Substitutions in a nanobody designed against an SMc04008-like domain-containing protein

Target, from Alphaproteobacteria: MTPEIDDKTAAAAFRRLIKHLQHRTDAQNVDLMGLAGFCRNCLGDWVSEASSGTLDREAARHAVYGMPYAEFKARYQQPATAEQLARMDASVAKNRHREELLDEALDESFPASDPPSMTEPGSKD

Starting nanobody: QVQLQESGGGLVQAGGSLRLSCAASGNILSFAGLGWYRQAPGKERELVASIRSSGSTNYADSVKGRFTISRDNAKNTVYLQMNSLKPEDTAVYYCAAADYNGFKDFEPPDEDDTYWGQGTQVTVSS

The site was largely helical, with a loop spanning target residues Gln77 to Ala80. The starting binder engaged it through CDR3: Tyr100 lay against that loop, Asn101 hydrogen-bonded to target Asn29, Tyr69 and Gln77, and Asp110, Asp112 and Asp113 met target Arg57, Arg61 and Lys73.

All structures and binding effects described here came from computational prediction, not from experiment. Residues are numbered sequentially along each chain, without an antibody numbering scheme. Each step modified the incumbent, the best binder up to that point.

Step 1. The CDR3 variant carrying Lys104→Gly and Pro108→Glu was compared with the starting design, and its predicted binding was better. Lys104 had sat near target Arg57, so its removal plausibly relieved repulsion, although neither substitution was isolated. Neither new residue made steady contact, but binder Tyr100 gained packing against target Leu85, and binder Phe103 against target Met33 and Cys39. This variant became the incumbent.

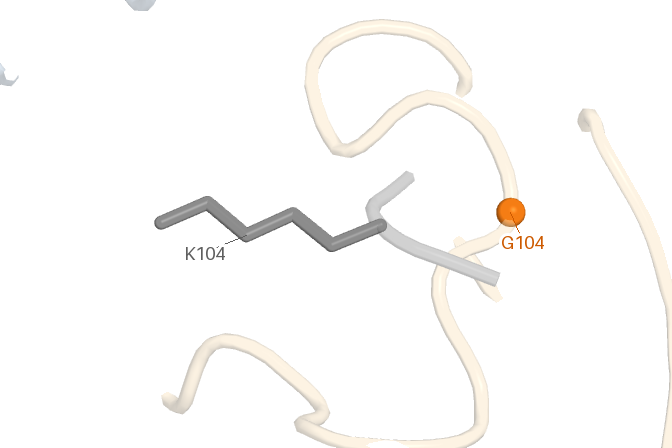
Lys104→Gly, with the old binder overlaid on the new pose; close-ups show old side chains gray, new ones orange and target residues blue, though none is near enough here. Here and below, any dashes link polar atoms that lie close in one sampled model; only those that persist from model to model count as bonds in the text.

Step 2. Arg52→Tyr, in CDR2, counted as a loss for predicted binding. Arginine had formed a salt bridge with target Asp89, whereas tyrosine made no steady contact. The bridge apparently outweighed any repulsion from nearby target Arg96. Arg52 was retained.

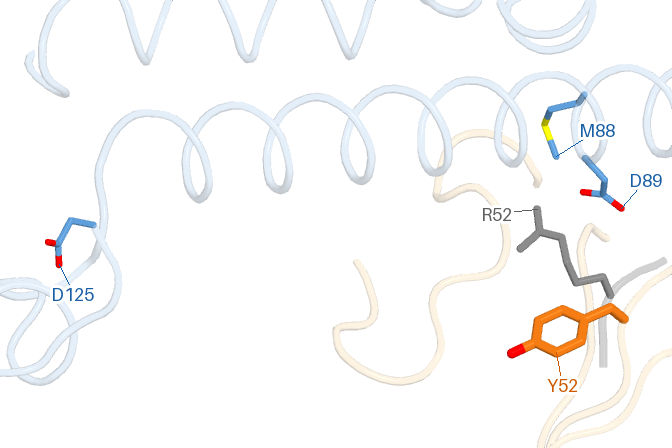
Arg52→Tyr with target Met88, Asp89 and Asp125.

Step 3. In terms of predicted binding, Phe106→Asn in CDR3 fell far behind the incumbent. The variant could not be placed on the target with confidence. Phe106 had made no steady target contact, so contacts offered no explanation; a hydrophobic residue here may support the loop's shape. The substitution was dropped.

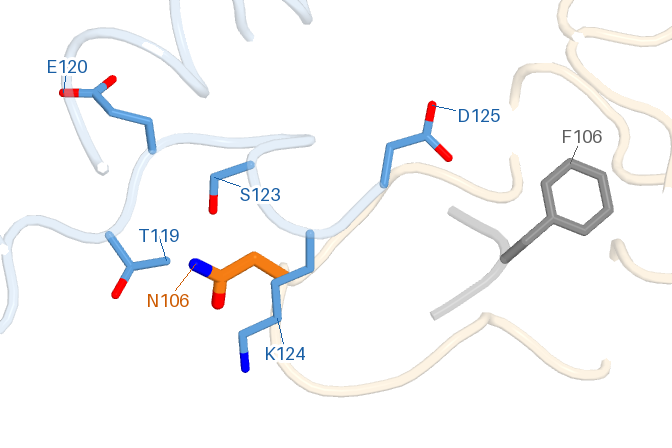
Phe106→Asn overlaid on the earlier pose, with target Thr119, Glu120, Ser123, Lys124 and Asp125.

Step 4. With Phe103→Tyr and Asp110→Gln, both in CDR3, predicted binding worsened. Tyrosine added a hydrogen bond to the backbone of target Cys42 but lost phenylalanine's packing against target Met88. Glutamine turned the salt bridges to target Arg57 and Arg61 into hydrogen bonds. Either could have been responsible, and neither was kept.

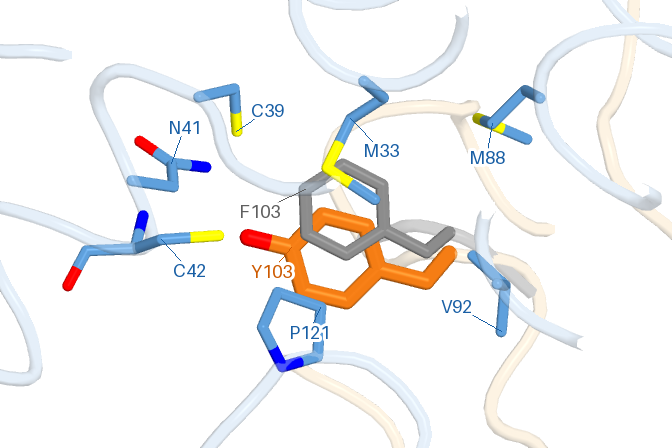
Phe103→Tyr with target Met33, Cys39, Asn41, Cys42, Met88, Val92 and Pro121.

Step 5. Gly104→Ser and Asp113→Glu were evaluated together, and this binder was expected to bind more weakly than the incumbent. Serine made no steady contact. Glutamate kept aspartate's partners, target Tyr69 and Lys73, and also reached target Asn41 and Arg61. However, the pose shifted and binder Phe103 left target Met33, Cys39 and Cys42, perhaps outweighing those gains. Both were discarded.

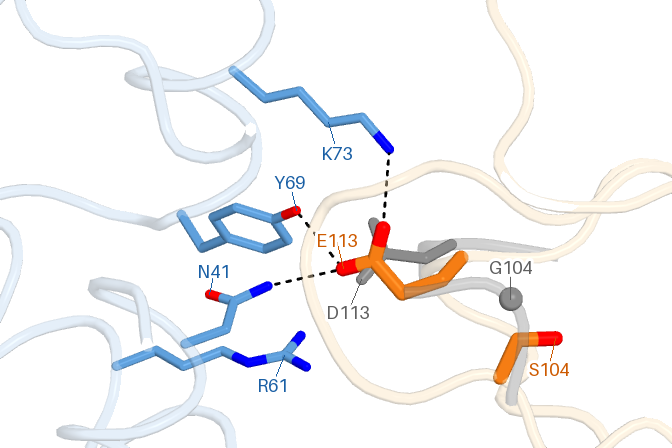
Asp113→Glu and Gly104→Ser, with target Asn41, Arg61, Tyr69 and Lys73.

Step 6. In CDR1, Phe31→Leu strengthened predicted binding. Both side chains merely grazed target Leu85, but neighbouring binder Ser30 gained a hydrogen bond to the backbone of target Ala80. The smaller residue may have let CDR1 settle against the target loop. Leu31 was carried forward.

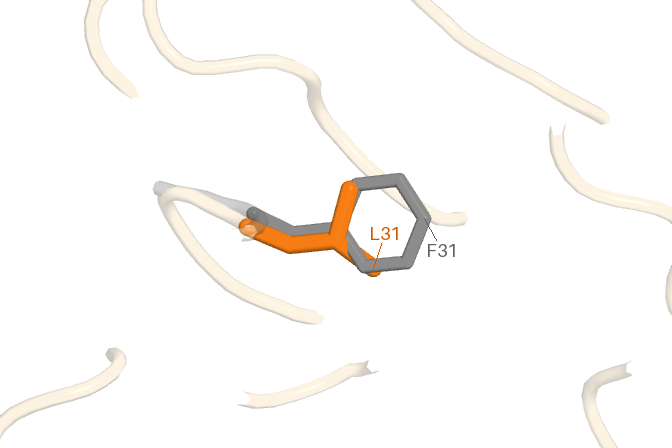
Phe31→Leu, with no target residue near enough to be drawn.

Step 7. The Asp99→Gly variant, altered in CDR3, was predicted to bind less well than the incumbent. It lost aspartate's hydrogen bond to target Gln77, and glycine may also have loosened the loop. Binder Leu29 gained contacts with target Pro79 and Ala80 as binder Ser30 released Ala80, apparently without compensating. Asp99 stayed.

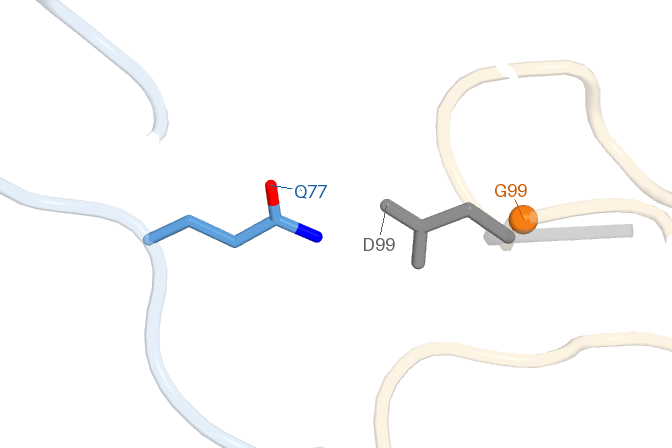
Asp99→Gly with target Gln77.

Step 8. Asp112→Thr, in CDR3, amounted to a large loss of predicted binding. Threonine kept the packing against target Tyr69 and the backbone hydrogen bond to target Lys73, and added packing against target Ala70, but lost the salt bridge to target Arg61. That bridge seemed to matter more than repulsion from target Glu58. Aspartate was retained.

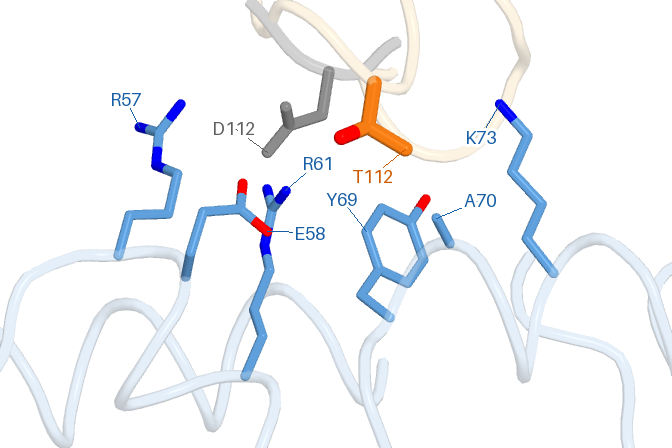
Asp112→Thr with target Arg57, Glu58, Arg61, Tyr69, Ala70 and Lys73.

Step 9. For predicted binding, Arg52→Lys with Asn101→Arg was a setback relative to the incumbent. Lysine lost the bridge to target Asp89 and lay near target Arg96. Arg101 gave up hydrogen bonds to target Asn29, Asn41, Tyr69 and Gln77, and approached the like charge of target Arg61. The pose shifted. Both substitutions removed plausible anchors, and both were rejected.

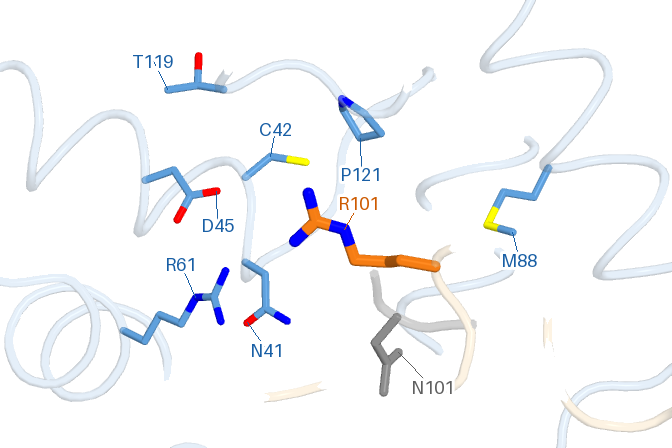
Asn101→Arg, with the old binder overlaid on the new pose, beside target Asn41, Cys42, Asp45, Arg61, Met88, Thr119 and Pro121.

Step 10. With Leu29→Ala and Phe103→His, predicted binding improved. Leucine had only brushed target Leu85; alanine packed against target Pro79 and formed a backbone hydrogen bond with target Ala80, replacing that of binder Ser30. Histidine kept target Met33 and Cys39 but released Cys42, Met88 and Val92. Binder Arg52 and Ser54 gained contacts with target Asp89. Closer seating of CDR1 and CDR2 may explain the result, and the pair was adopted.

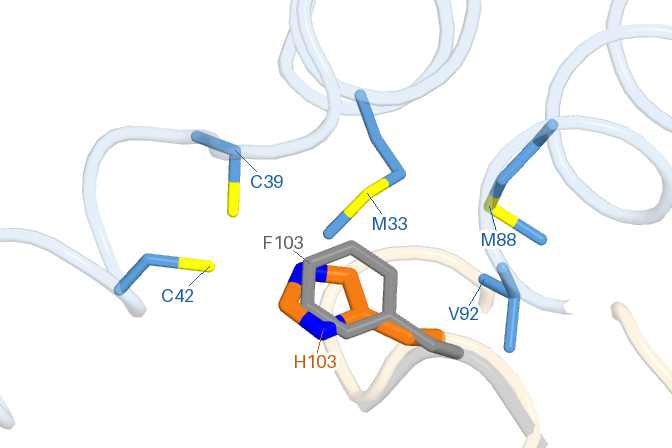
Phe103→His with target Met33, Cys39, Cys42, Met88 and Val92.

Step 11. Ser30→Leu and Asp110→Arg gave a binder expected to bind about as strongly as the incumbent. Leucine packed against target Gln77, which serine had scarcely reached. Arg110 faced the like charges of target Arg57 and Arg61, aspartate's former partners, but bridged to target Asp45. Gains and losses may have cancelled, and the incumbent stood.

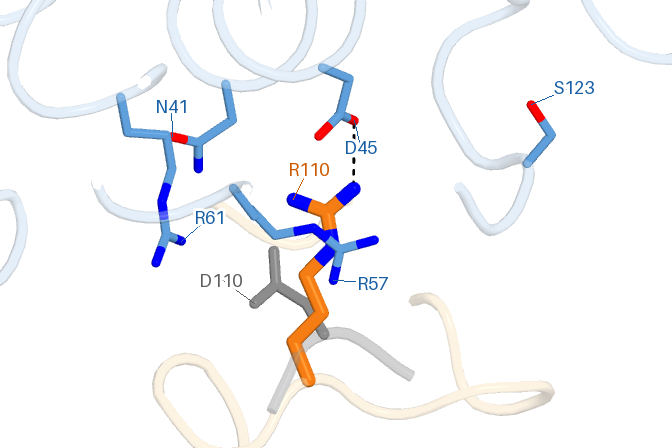
Asp110→Arg with target Asn41, Asp45, Arg57, Arg61 and Ser123.

Step 12. In this binder, Arg52→Ser and Tyr100→Arg sharply reduced predicted binding. Serine lost target Asp89. Arg100 bridged to that aspartate and kept target Met88, but abandoned tyrosine's hydrogen bonds to target Gln28 and Gln78 and its packing against target Val30, Gln77, Ala80 and Leu85. The pose shifted. A flexible, charged chain probably could not replace the ring, though its share of the loss was not isolated. Neither was kept.

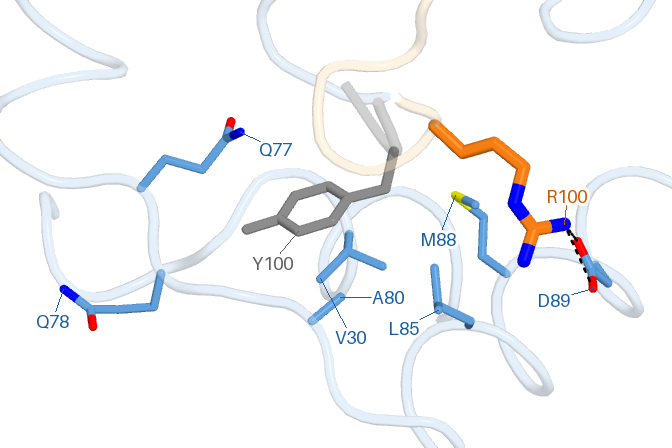
Tyr100→Arg with target Val30, Gln77, Gln78, Ala80, Leu85, Met88 and Asp89.

Step 13. Asn101→Arg alone was compared with the incumbent, and its predicted binding was far worse. Arginine bridged to target Asp89 but forfeited hydrogen bonds to target Asn29, Asn41 and Gln77, while binder Ala29 lost the target loop. As in step 9, the long side chain seemed unable to fill asparagine's compact polar site. Asn101 remained.

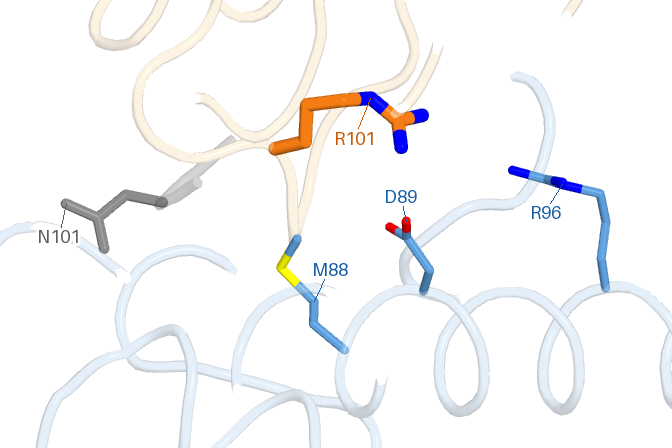
Asn101→Arg, with the old binder overlaid on the new pose, beside target Met88, Asp89 and Arg96.

Step 14. Ser30→Asn with Phe106→Leu counted as a gain for predicted binding. Asparagine packed against target Gln77, improving on serine's glancing contact. Leucine made no steady contact but, unlike asparagine in step 3, kept position 106 hydrophobic. Binder Ser53 gained a hydrogen bond to target Asp89, and binder Asp99 a salt bridge to target Lys73, though binder Asn101 released target Gln77. Both substitutions were carried forward.

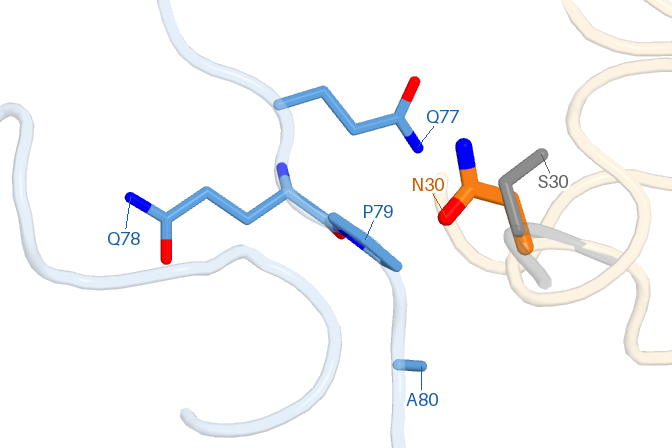
Ser30→Asn with target Gln77, Gln78, Pro79 and Ala80.

Step 15. In terms of predicted binding, Asn30→Gln with Gly104→Ser was a major retreat from the incumbent. Glutamine largely lost the packing against target Gln77. Serine hydrogen-bonded to target Asp89, but binder Asp99 and Tyr115 both released target Lys73. Replacing glycine may have distorted CDR3, although the effects were not separated. Both were dropped.

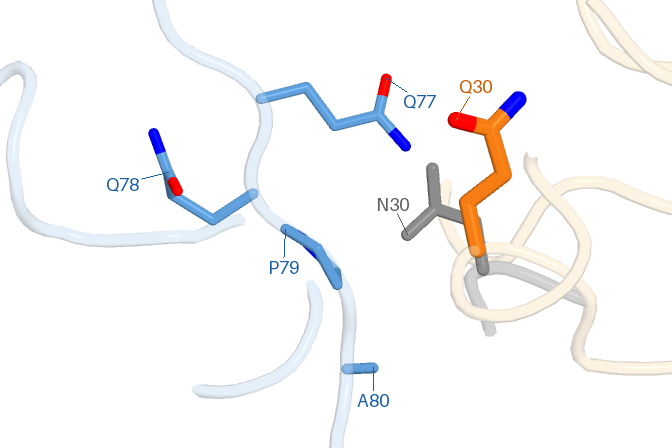
Asn30→Gln with target Gln77, Gln78, Pro79 and Ala80.

Step 16. With Asn101→Ser and Asp105→Tyr, predicted binding worsened greatly. Serine still hydrogen-bonded to target Asn29 but lost target Tyr69 and Asn41, suggesting that it was too short. Aspartate had only skirted target Arg96; tyrosine packed against target Val92 and Gly122 and hydrogen-bonded to the latter's backbone. The pair was rejected.

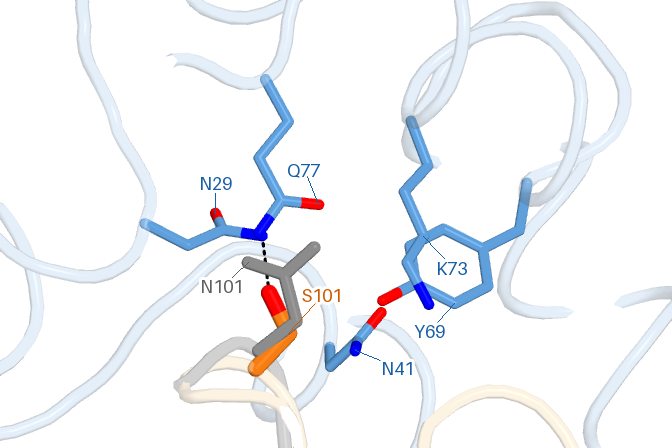
Asn101→Ser with target Asn29, Asn41, Tyr69, Lys73 and Gln77.

Step 17. Gly104→Leu and Asp110→Gln were evaluated together, and this binder was expected to bind far more weakly than the incumbent. Leucine packed against target Met88, which glycine had only grazed. Glutamine exchanged a salt bridge with target Arg61 for a hydrogen bond and packing with target Arg57. Since position 110 had tolerated charge reversal in step 11, losing glycine was the likelier cause, though unproven. Neither was adopted.

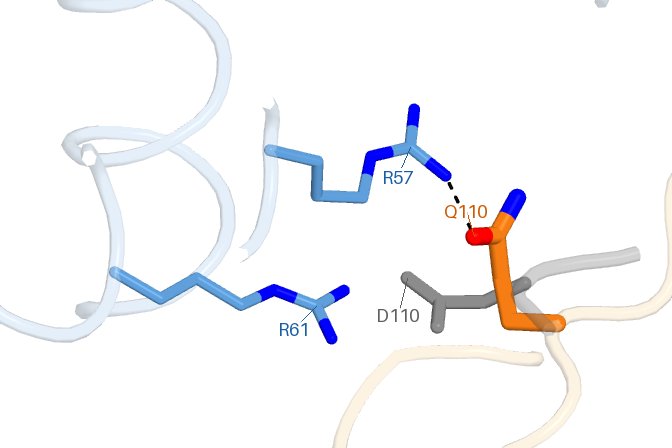
Asp110→Gln with target Arg57 and Arg61.

The best design came from step 14. It carried Leu29→Ala, Ser30→Asn, Phe31→Leu, Phe103→His, Lys104→Gly, Phe106→Leu and Pro108→Glu. Its interface was modelled with confidence, and its predicted binding far exceeded that of the starting nanobody.

Final nanobody: QVQLQESGGGLVQAGGSLRLSCAASGNIANLAGLGWYRQAPGKERELVASIRSSGSTNYADSVKGRFTISRDNAKNTVYLQMNSLKPEDTAVYYCAAADYNGHGDLEEPDEDDTYWGQGTQVTVSS

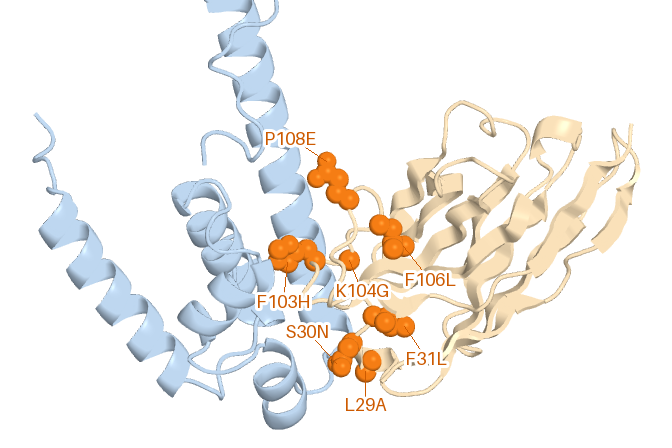
The final complex, with the target pale blue, the binder pale orange and side chains differing from the start as orange spheres.

For this target, the predictions favored a CDR3 built around an aromatic Tyr100, lying between target Val30, Met88 and the Gln77 loop, and a compact amide at Asn101, hydrogen-bonding to target Asn29 and Tyr69. They favored acidic side chains at binder positions 99, 112 and 113, facing target Lys73 and Arg61, with more latitude at 110. Binder Arg52 suited target Asp89, supported by Ser53 and Ser54. In CDR1, modest side chains (Ala29, Asn30 and Leu31) accompanied a closer approach to the target loop.

Away from steady contact, the predictions favored glycine at binder position 104 and a hydrophobic residue at 106, although the evidence for glycine came entirely from paired substitutions. They disfavored replacing Arg52 or Asn101, neutralizing Asp112, and gaining a new polar contact at the expense of established ones.